# Reading the interface between a minibinder and an ArsR-type protein

The target, an HTH arsR-type domain-containing protein: MRAIKHPDTSEFILERMLYALSDPVRLEIVRHLAAVPTASCGELDGGRPKSSVSHHFRVLRESGLVLTEYVGTTHMNRLRQADLESRFPGLIGAILGQRQRP

The starting design, an 88-residue minibinder: GVLDFDFPLPGGYRLIMRIEIYGDDFEYYFKLVEEEMKKIAEELIKKGVDEKEVKKTINDITQIIMDDLDEELQERKEAKAKKKKKHQ

Modelled complex:
Amino acid sequence: MRAIKHPDTSEFILERMLYALSDPVRLEIVRHLAAVPTASCGELDGGRPKSSVSHHFRVLRESGLVLTEYVGTTHMNRLRQADLESRFPGLIGAILGQRQRP
Amino acid sequence: GVLDFDFPLPGGYRLIMRIEIYGDDFEYYFKLVEEEMKKIAEELIKKGVDEKEVKKTINDITQIIMDDLDEELQERKEAKAKKKKKHQ
């Protein structure tokens, strides 16, 4: 089983974060994680194939948006809100506050 | 590349799995894992392990295995990109 890789805060790149959030699936995952302390991949998968879920979470981890930890037999995910605020003050809150209504 | 797994399963069982990757057809490996994990879930249910517990645990474990496969694919892509950059 592989170690889960996460960037240091100094490695966060704005363009990579914006790219990660440009996908509606990943944006919805991040919004969900902003509303709860942690969630499993199964709680966030939306019924999508597991390989697709793996791709989305890898992109989110690489951008610095999500931290994944192994708990029991489950990957548990959380938003790296403090780290994001440290690197990009005010940015994630502004993005998540811009919700479009149906 | 080689991926090794050792997971506790419900009912006092364990899963020990080794995946040897000989090429870049990762869709084959994703499908193989999905199929094998389904068989394991069916066997646990046949042995009388609680169905809800089996389905949850197998689903979670399968996602971990898929995450490792995806990471292996990404590392191969990055290695190819570094080779290309070095020759430019």
């Amino acid at each position: 089983m592989r170690a889960i890789k996460h960037p240091d805060t100094s490695e966060f790149i704005l363009e990579r974060m914006l790219y990660a959030l440009s996908d509606p699936v990943r944006l919805e995952i991040v919004r969900h994680l902003a509303a709860v302390p942690t969630a499993s991949c199964g709680e966030l998968d939306g019924g999508r194939p597991k390989s697709s879920v793996s791709h989305h979470f890898r992109v989110l981890r690489e951008s610095g948006l999500v931290l994944t930890e192994y708990v029991g037999t489950t990957h548990m995910n959380r938003l790296r809100q403090a780290d994001l605020e440290s690197r990009f003050p005010g940015l994630i809150g502004a993005i998540l506050g811009q919700r479009q209504r149906p | 590349g080689v991926l090794d797994f050792d997971f506790p399963l419900p009912g006092g069982y364990r899963l020990i799995m080794r995946i040897e990757i000989y090429g870049d057809d990762f869709e084959y490996y994703f499908k193989l894992v999905e199929e094998e994990m389904k068989k394991i879930a069916e066997e646990l249910i046949k042995k009388g392990v609680d169905e809800k517990e089996v389905k949850k645990t197998i689903n979670d474990i399968t996602q971990i295995i898929m995450d490792d496969l995806d990471e292996e694919l990404q590392e191969r892509k990055e290695a190819k990109a570094k080779k290309k950059k070095k020759h430019q």

The site on the target includes a helical surface (Cys41, Gly42 and residues from Lys50 to Arg61), a strand-and-loop patch (Tyr70, Thr73, Thr74 and His75), and the N-terminal Met1, Arg2 and Lys5. The binder meets it mainly with its second helix, helped by its first helix and first strand.

All structures and binding changes here come from computer prediction, with nothing measured in a laboratory. Each mutant is built from, and compared with, the best design so far, called the incumbent. Swaps are always in the binder.

## The middle of the second helix and its neighbours

Mutant 1 is Phe30Ile + Ile64Val. Binder Phe30 touches target Ser51, while Ile64 rests against target Met1, Tyr70, Thr73, Thr74 and His75. Is it true that this pair would impair recognition?

Prediction: Not true; recognition improves, and this becomes the incumbent. Ile30 still touches Ser51, and Val64 keeps Tyr70, Thr74 and His75. Both side chains are smaller but still hydrophobic, and this comparison cannot tell which helps.

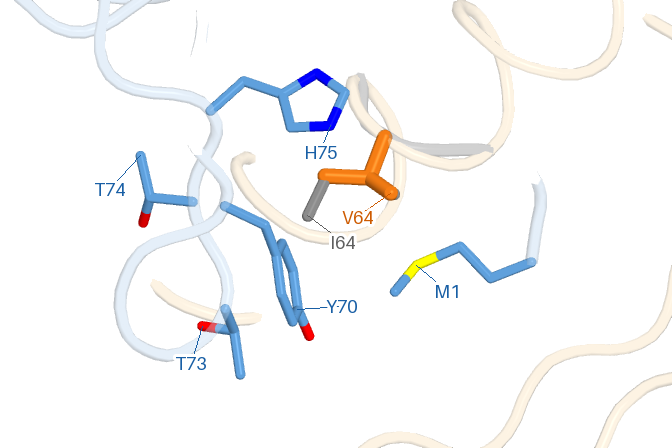
Ile64Val, with the old side chain in gray, the new in orange, and target Met1, Tyr70, Thr73, Thr74 and His75 in blue. These views use one predicted model apiece and draw its polar contacts as dashes; the text goes by what most predictions agree on, which may be fewer bonds.

Mutant 2 is Gln63Pro. Binder Gln63 lies against target Cys41, Lys50 and Val53, hydrogen bonding to Ser54 and the Lys50 backbone. With proline here, does the binder hold on any differently?

Prediction: Yes, it loses hold badly, and no reliable complex emerges. Proline lacks a backbone amide hydrogen and probably disrupts the helix where it meets the target.

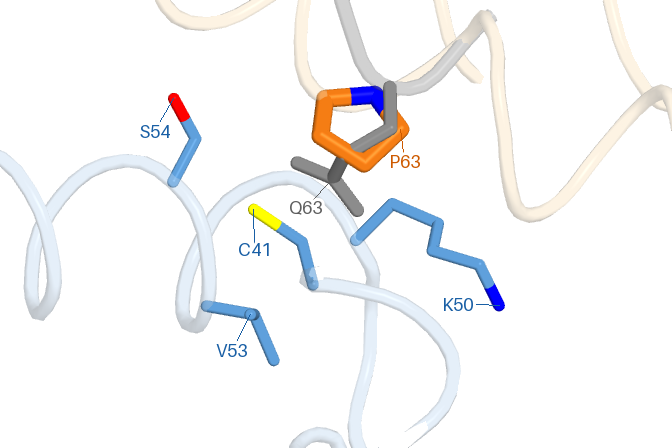
Gln63Pro beside target Cys41, Lys50, Val53 and Ser54.

Mutant 3 is Val64Asp + Asp68Tyr + Gln74Val. Binder Val64 touches target Tyr70, Thr74 and His75; Asp68 hydrogen bonds to the backbone of target Arg2, and Gln74 to target Arg58. Is binding up, down or flat?

Prediction: Down, steeply, with the binder's placement uncertain. Burying a charge at position 64 is a plausible cause, though either other swap removes a hydrogen-bonding side chain and could contribute.

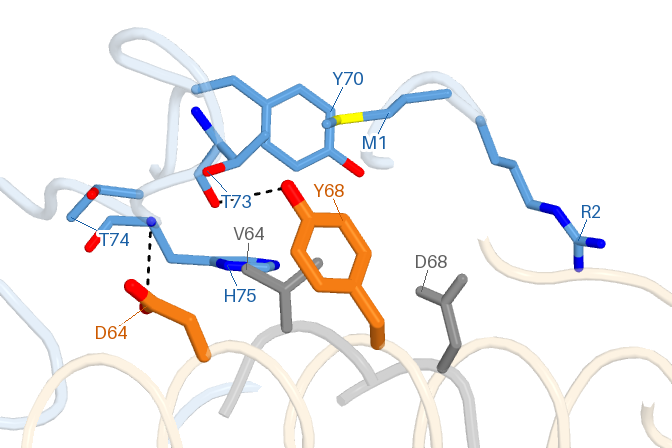
Val64Asp + Asp68Tyr with target Met1, Arg2, Tyr70 and His75.

Mutant 4 is Lys56Glu + Val64Glu. Binder Lys56 has no consistent target partner, while Val64 sits against the target's strand-and-loop patch. Is the pair favourable or unfavourable for binding?

Prediction: Strongly unfavourable, leaving no dependable arrangement to inspect. This mutant and the previous one share an acid at position 64, suggesting that the patch dislikes charge there, although neither isolates it.

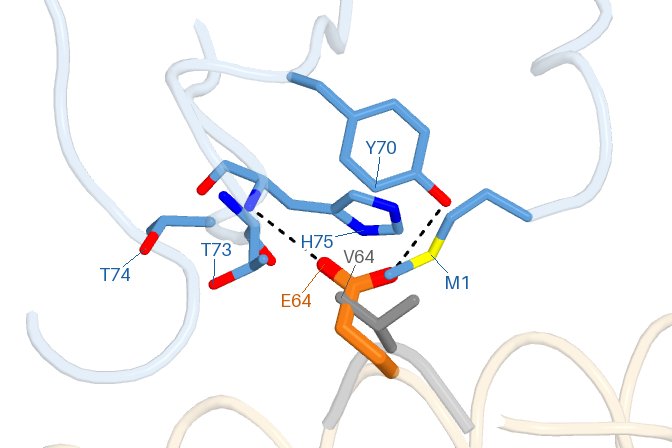
Val64Glu among target Met1, Tyr70, Thr73, Thr74 and His75.

Mutant 5 is Gln63Phe, replacing the glutamine that hydrogen bonds to target Ser54 and the Lys50 backbone. Is it true that this would impair recognition?

Prediction: Not true; recognition improves greatly, and the swap joins the incumbent. Phe63 covers target Cys41, Lys50 and Val53, reaches Gly42, and hydrogen bonds to Ser54 through its backbone. The ring probably suits this largely nonpolar surface, which includes lysine's hydrocarbon stem, better than an amide does. Some contacts elsewhere lapse, but binder Met66 gains target Ser51, binder Asp67 forms a salt bridge with target Arg61, and binder Asp70 hydrogen bonds to target His55.

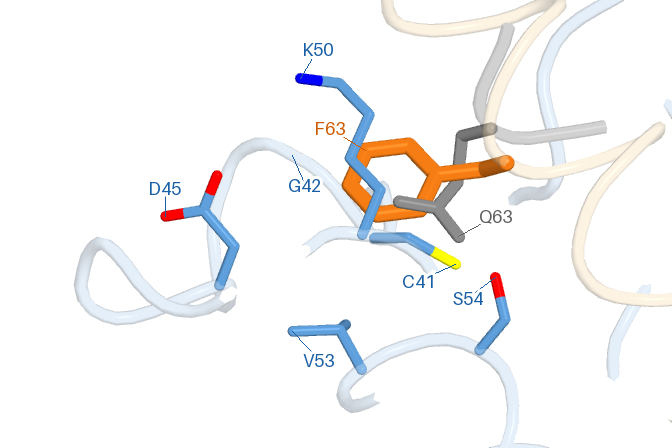
Gln63Phe with target Cys41, Gly42, Asp45, Lys50, Val53 and Ser54.

## Around the target's N-terminus and Ser51

Mutant 6 is Phe7Met + Glu72Asp. Binder Phe7, on the first strand, touches target Met1 and Thr73; Glu72 forms a salt bridge with target Arg2. Does the binder hold on any differently?

Prediction: Not really; it holds about as before, and the incumbent stays. Met7 keeps both partners, while the shorter Asp72 only grazes Arg2. A new salt bridge from binder Glu75 to target Lys5 may compensate.

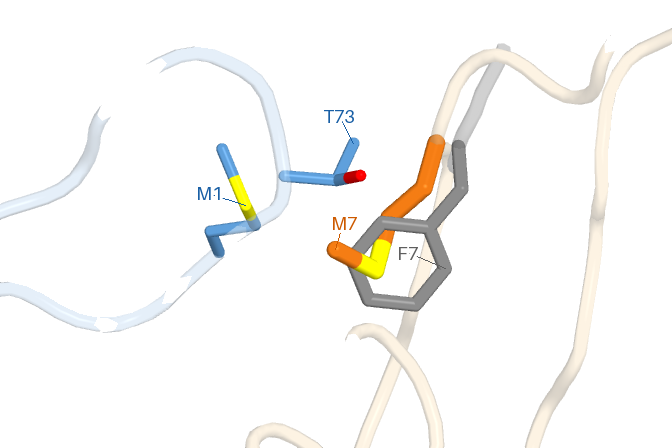
Phe7Met next to target Met1 and Thr73.

Mutant 7 is Ile30Phe, restoring the starting residue where the binder's first helix touches target Ser51. Up, down or flat for binding?

Prediction: Down. Phe30 still touches Ser51, but binder Pro8 loses target Thr73. The bulkier ring may shift how the binder sits. This single swap shows that isoleucine is the preferred residue of the two in the incumbent.

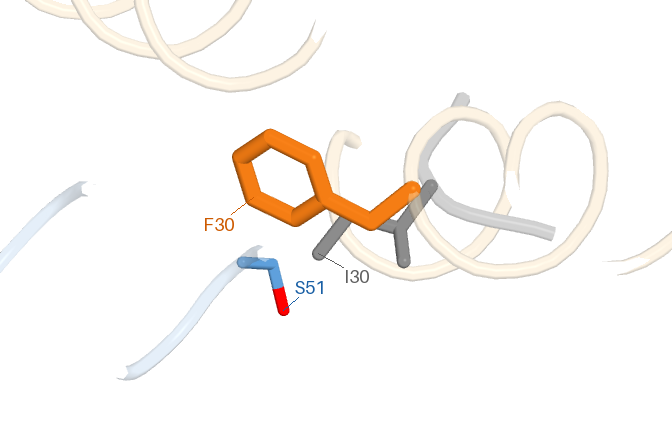
Ile30Phe beside target Ser51.

Mutant 8 is Phe26Leu + Glu71Ile + Glu72Asp. Binder Phe26 has no regular target contact. Glu71 forms salt bridges with target Arg2 and Lys5 and touches Arg58, while binder Glu72 also pairs with Arg2. Favourable or unfavourable?

Prediction: Very unfavourable. Asp72 keeps its salt bridge, but Ile71 merely leans on Arg2. Losing the charge at position 71 is a likely cause, though Leu26, still without a target partner, might disturb the binder's own fold.

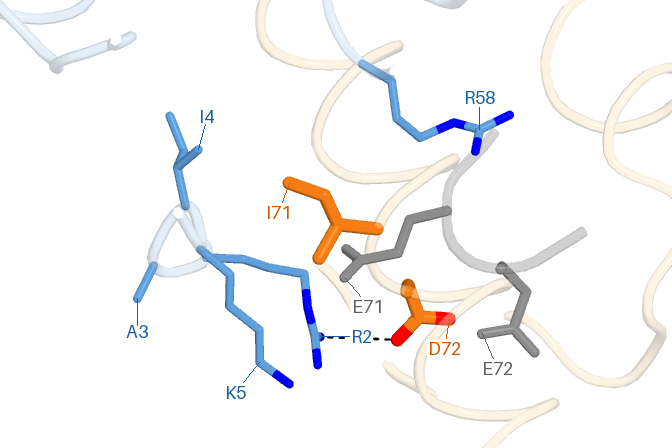
Glu71Ile + Glu72Asp near target Arg2, Lys5 and Arg58.

Mutant 9 is Ile30Phe + Lys85Gly. Binder Ile30 meets target Ser51, whereas Lys85, near the end of the second helix, makes no lasting target contact. Is it true that recognition would be impaired?

Prediction: True, recognition suffers. Phe30 retains Ser51 and Gly85 gains no partner, so these contacts explain little. The result matches Ile30Phe alone and needs no added penalty from glycine.

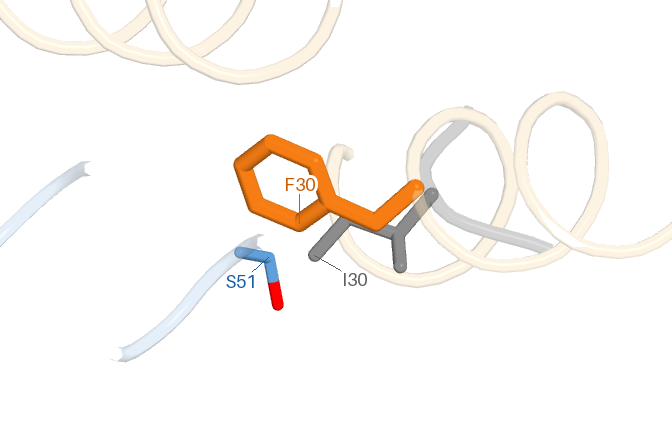
The Ile30Phe swap with target Ser51.

Mutant 10 is Glu71Asp, shortening the acid that pairs with target Arg2 and Lys5 and touches Arg58. If we make this swap, does the binder's hold change?

Prediction: Yes, it loosens. Asp71 still touches Arg2 but trades both salt bridges for one with Arg58, and binder Phe63 loses its backbone hydrogen bond to target Ser54. Since the charge is unchanged, glutamate's reach appears to matter.

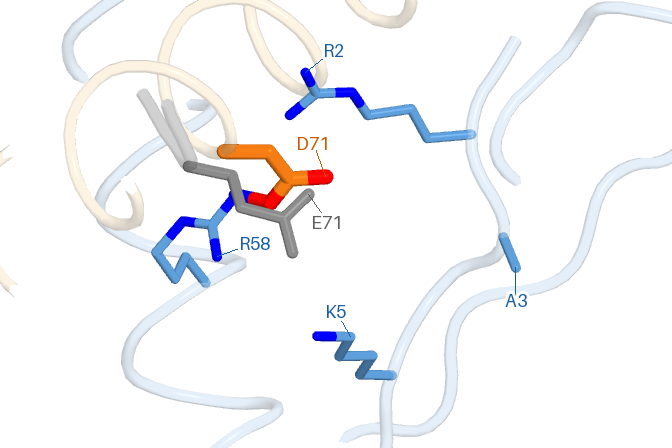
Glu71Asp with target Arg2, Ala3, Lys5 and Arg58.

## The second helix between the target's helices and strands

Mutant 11 is Asp4Glu + Val64Ile. In the incumbent, binder Asp4 has no consistent partner, and Val64 touches target Met1, Tyr70 and His75. Is binding up, down or flat?

Prediction: Flat, so neither swap is kept. Glu4 just brushes Met1, and Ile64 adds target Thr73. The patch seems to accept either branched hydrophobic residue, and an added contact need not bring a gain.

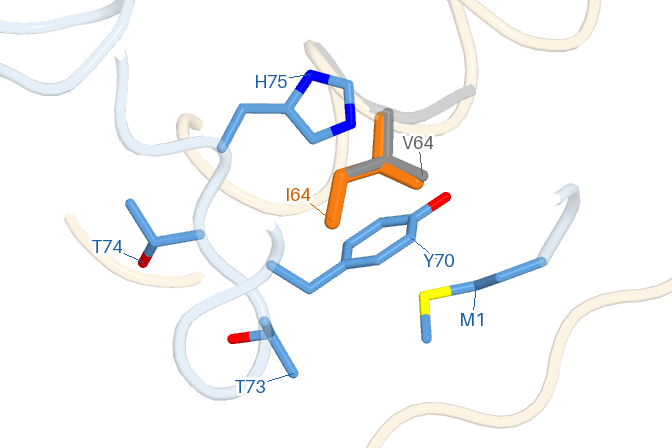
Val64Ile among target Met1, Tyr70, Thr73, Thr74 and His75.

Mutant 12 is Asp60Asn + Phe63Thr. Binder Asp60 hydrogen bonds to target Thr74, and Phe63 covers target Cys41, Gly42, Lys50 and Val53. Is this pair favourable or unfavourable?

Prediction: Heavily unfavourable, with no trustworthy bound position. Threonine is probably too small to replace the ring, although removing the charge at position 60 may also cost something.

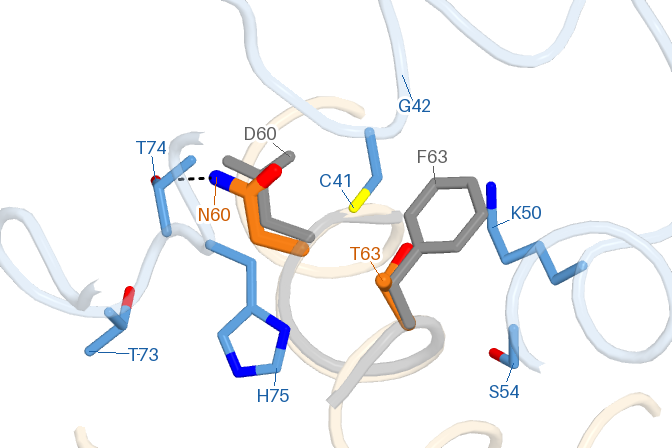
Asp60Asn + Phe63Thr with target Cys41, Gly42, Lys50 and Thr74.

Mutant 13 is Phe63Asp + Asp67Gln. Binder Phe63 occupies the surface around target Cys41 and Val53, while Asp67 pairs with target Arg61 and touches His75. Is it true that recognition would be impaired?

Prediction: True, and severely. Asp63 forms a salt bridge with target Lys50 and hydrogen bonds to the Gly42 backbone, but leaves Val53. Gln67 touches target Ser54 and His75 without pairing with Arg61. The new polar bonds apparently cannot replace a buried ring, though the two swaps' effects remain entangled.

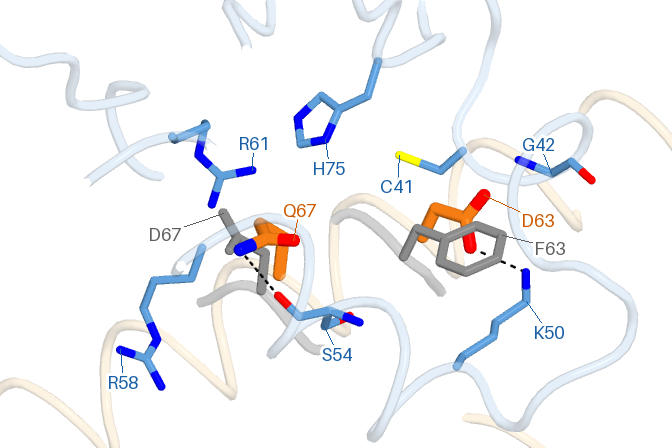
Phe63Asp + Asp67Gln with target Gly42, Lys50, Ser54, Arg61 and His75.

Mutant 14 is Asp67Ser, changing only the acid that meets target Arg61 and His75. Does the binder hold on any differently?

Prediction: Not really; it is much the same, and Asp67 stays. Ser67 hydrogen bonds to Arg61. Binder Gln74 gains a hydrogen bond to target Arg58, while binder Glu71 loses its bridge to target Lys5. The charge at position 67 looks dispensable, which points toward position 63 as the previous mutant's main problem.

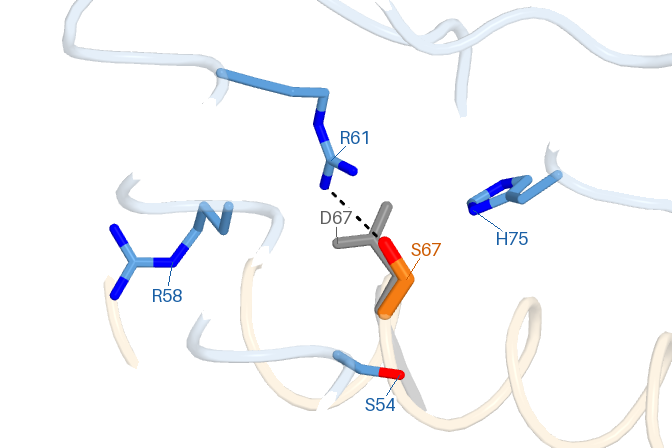
Asp67Ser beside target Ser54, Arg58, Arg61 and His75.

## Around target Thr73 and Thr74

Mutant 15 is Phe5Tyr + Glu20Pro + Val64Ile. Binder Phe5 and Glu20, on the first and second strands, lack regular target contacts; Val64 touches target Met1, Tyr70 and His75. Up, down or flat?

Prediction: Up, and all three swaps enter the incumbent. Ile64 meets target Tyr70, Thr73 and His75, and binder Ile61 also gains Thr73. Tyr5 and Pro20 find no consistent partners. Because Val64Ile is neutral alongside Asp4Glu, the strand swaps may help indirectly through the binder's shape, but no single swap can be credited.

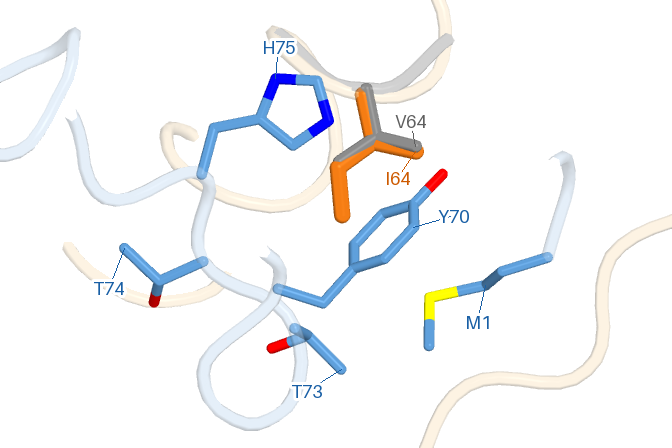
Val64Ile with target Met1, Tyr70, Thr73, Thr74 and His75.

Mutant 16 is Asp60Tyr + Glu75Pro. Binder Asp60 hydrogen bonds to target Thr74, while Glu75 only skims target Arg2 and Lys5. Favourable or unfavourable for binding?

Prediction: Sharply unfavourable, and the complex is too uncertain to read. Tyrosine may crowd Thr74, proline may break the second helix, or both.

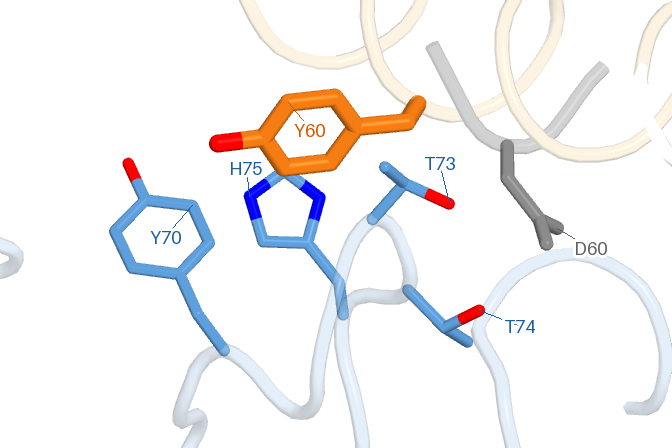
Asp60Tyr near target Tyr70, Thr73, Thr74 and His75.

Mutant 17 is Ile61Arg + Lys77Glu. Binder Ile61 rests against target Thr73, and Lys77 has no lasting target contact. Is it true that these swaps would impair recognition?

Prediction: True, by a wide margin, with no reliable placement of the binder. A long, charged arginine probably fits poorly where isoleucine sits, though the charge reversal at position 77 cannot be excluded.

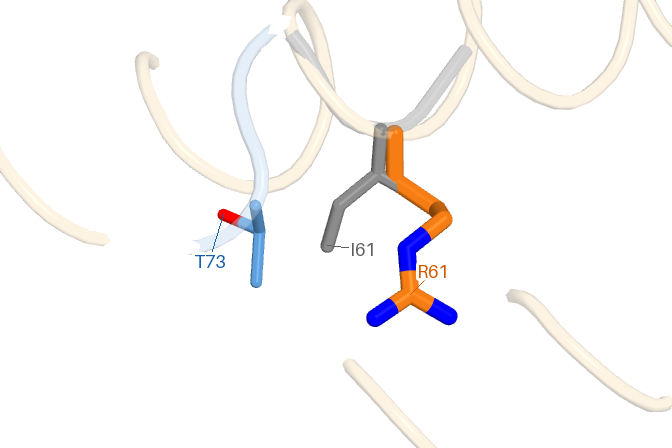
Ile61Arg beside target Thr73.

## The whole interface

The best design overall is mutant 15, predicted to bind far better than the start. It carries Phe5Tyr + Glu20Pro + Phe30Ile + Gln63Phe, with position 64 back at isoleucine.

Its sequence: GVLDYDFPLPGGYRLIMRIPIYGDDFEYYIKLVEEEMKKIAEELIKKGVDEKEVKKTINDITFIIMDDLDEELQERKEAKAKKKKKHQ

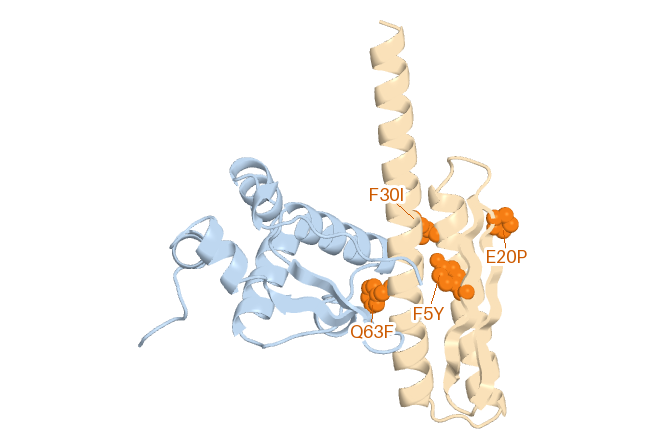
The final complex, with the target pale blue, the binder pale orange, and side chains that differ from the start as orange spheres.

What does this target want? Above all, the predictions favour phenylalanine at binder position 63, lying across target Cys41, Gly42, Lys50 and Val53. They favour valine or isoleucine at 64 against target Tyr70 and His75, and isoleucine over phenylalanine at 30, beside target Ser51. At binder position 71 they prefer glutamate, long enough to reach target Arg2 and Lys5. Binder Asp60 and Ile61, against target Thr74 and Thr73, look worth keeping, though that evidence comes only from combined swaps. Binder positions 7, 67 and 72 appear more forgiving.

The predictions argue against proline or small polar residues at 63, and against shortening the acid at 71. Combined swaps also warn against charge at 61 or 64, a hydrophobic residue at 71, and proline further along the helix. The favoured binder presents an unbroken helix with a hydrophobic centre, flanked by acids that reach the target's basic side chains.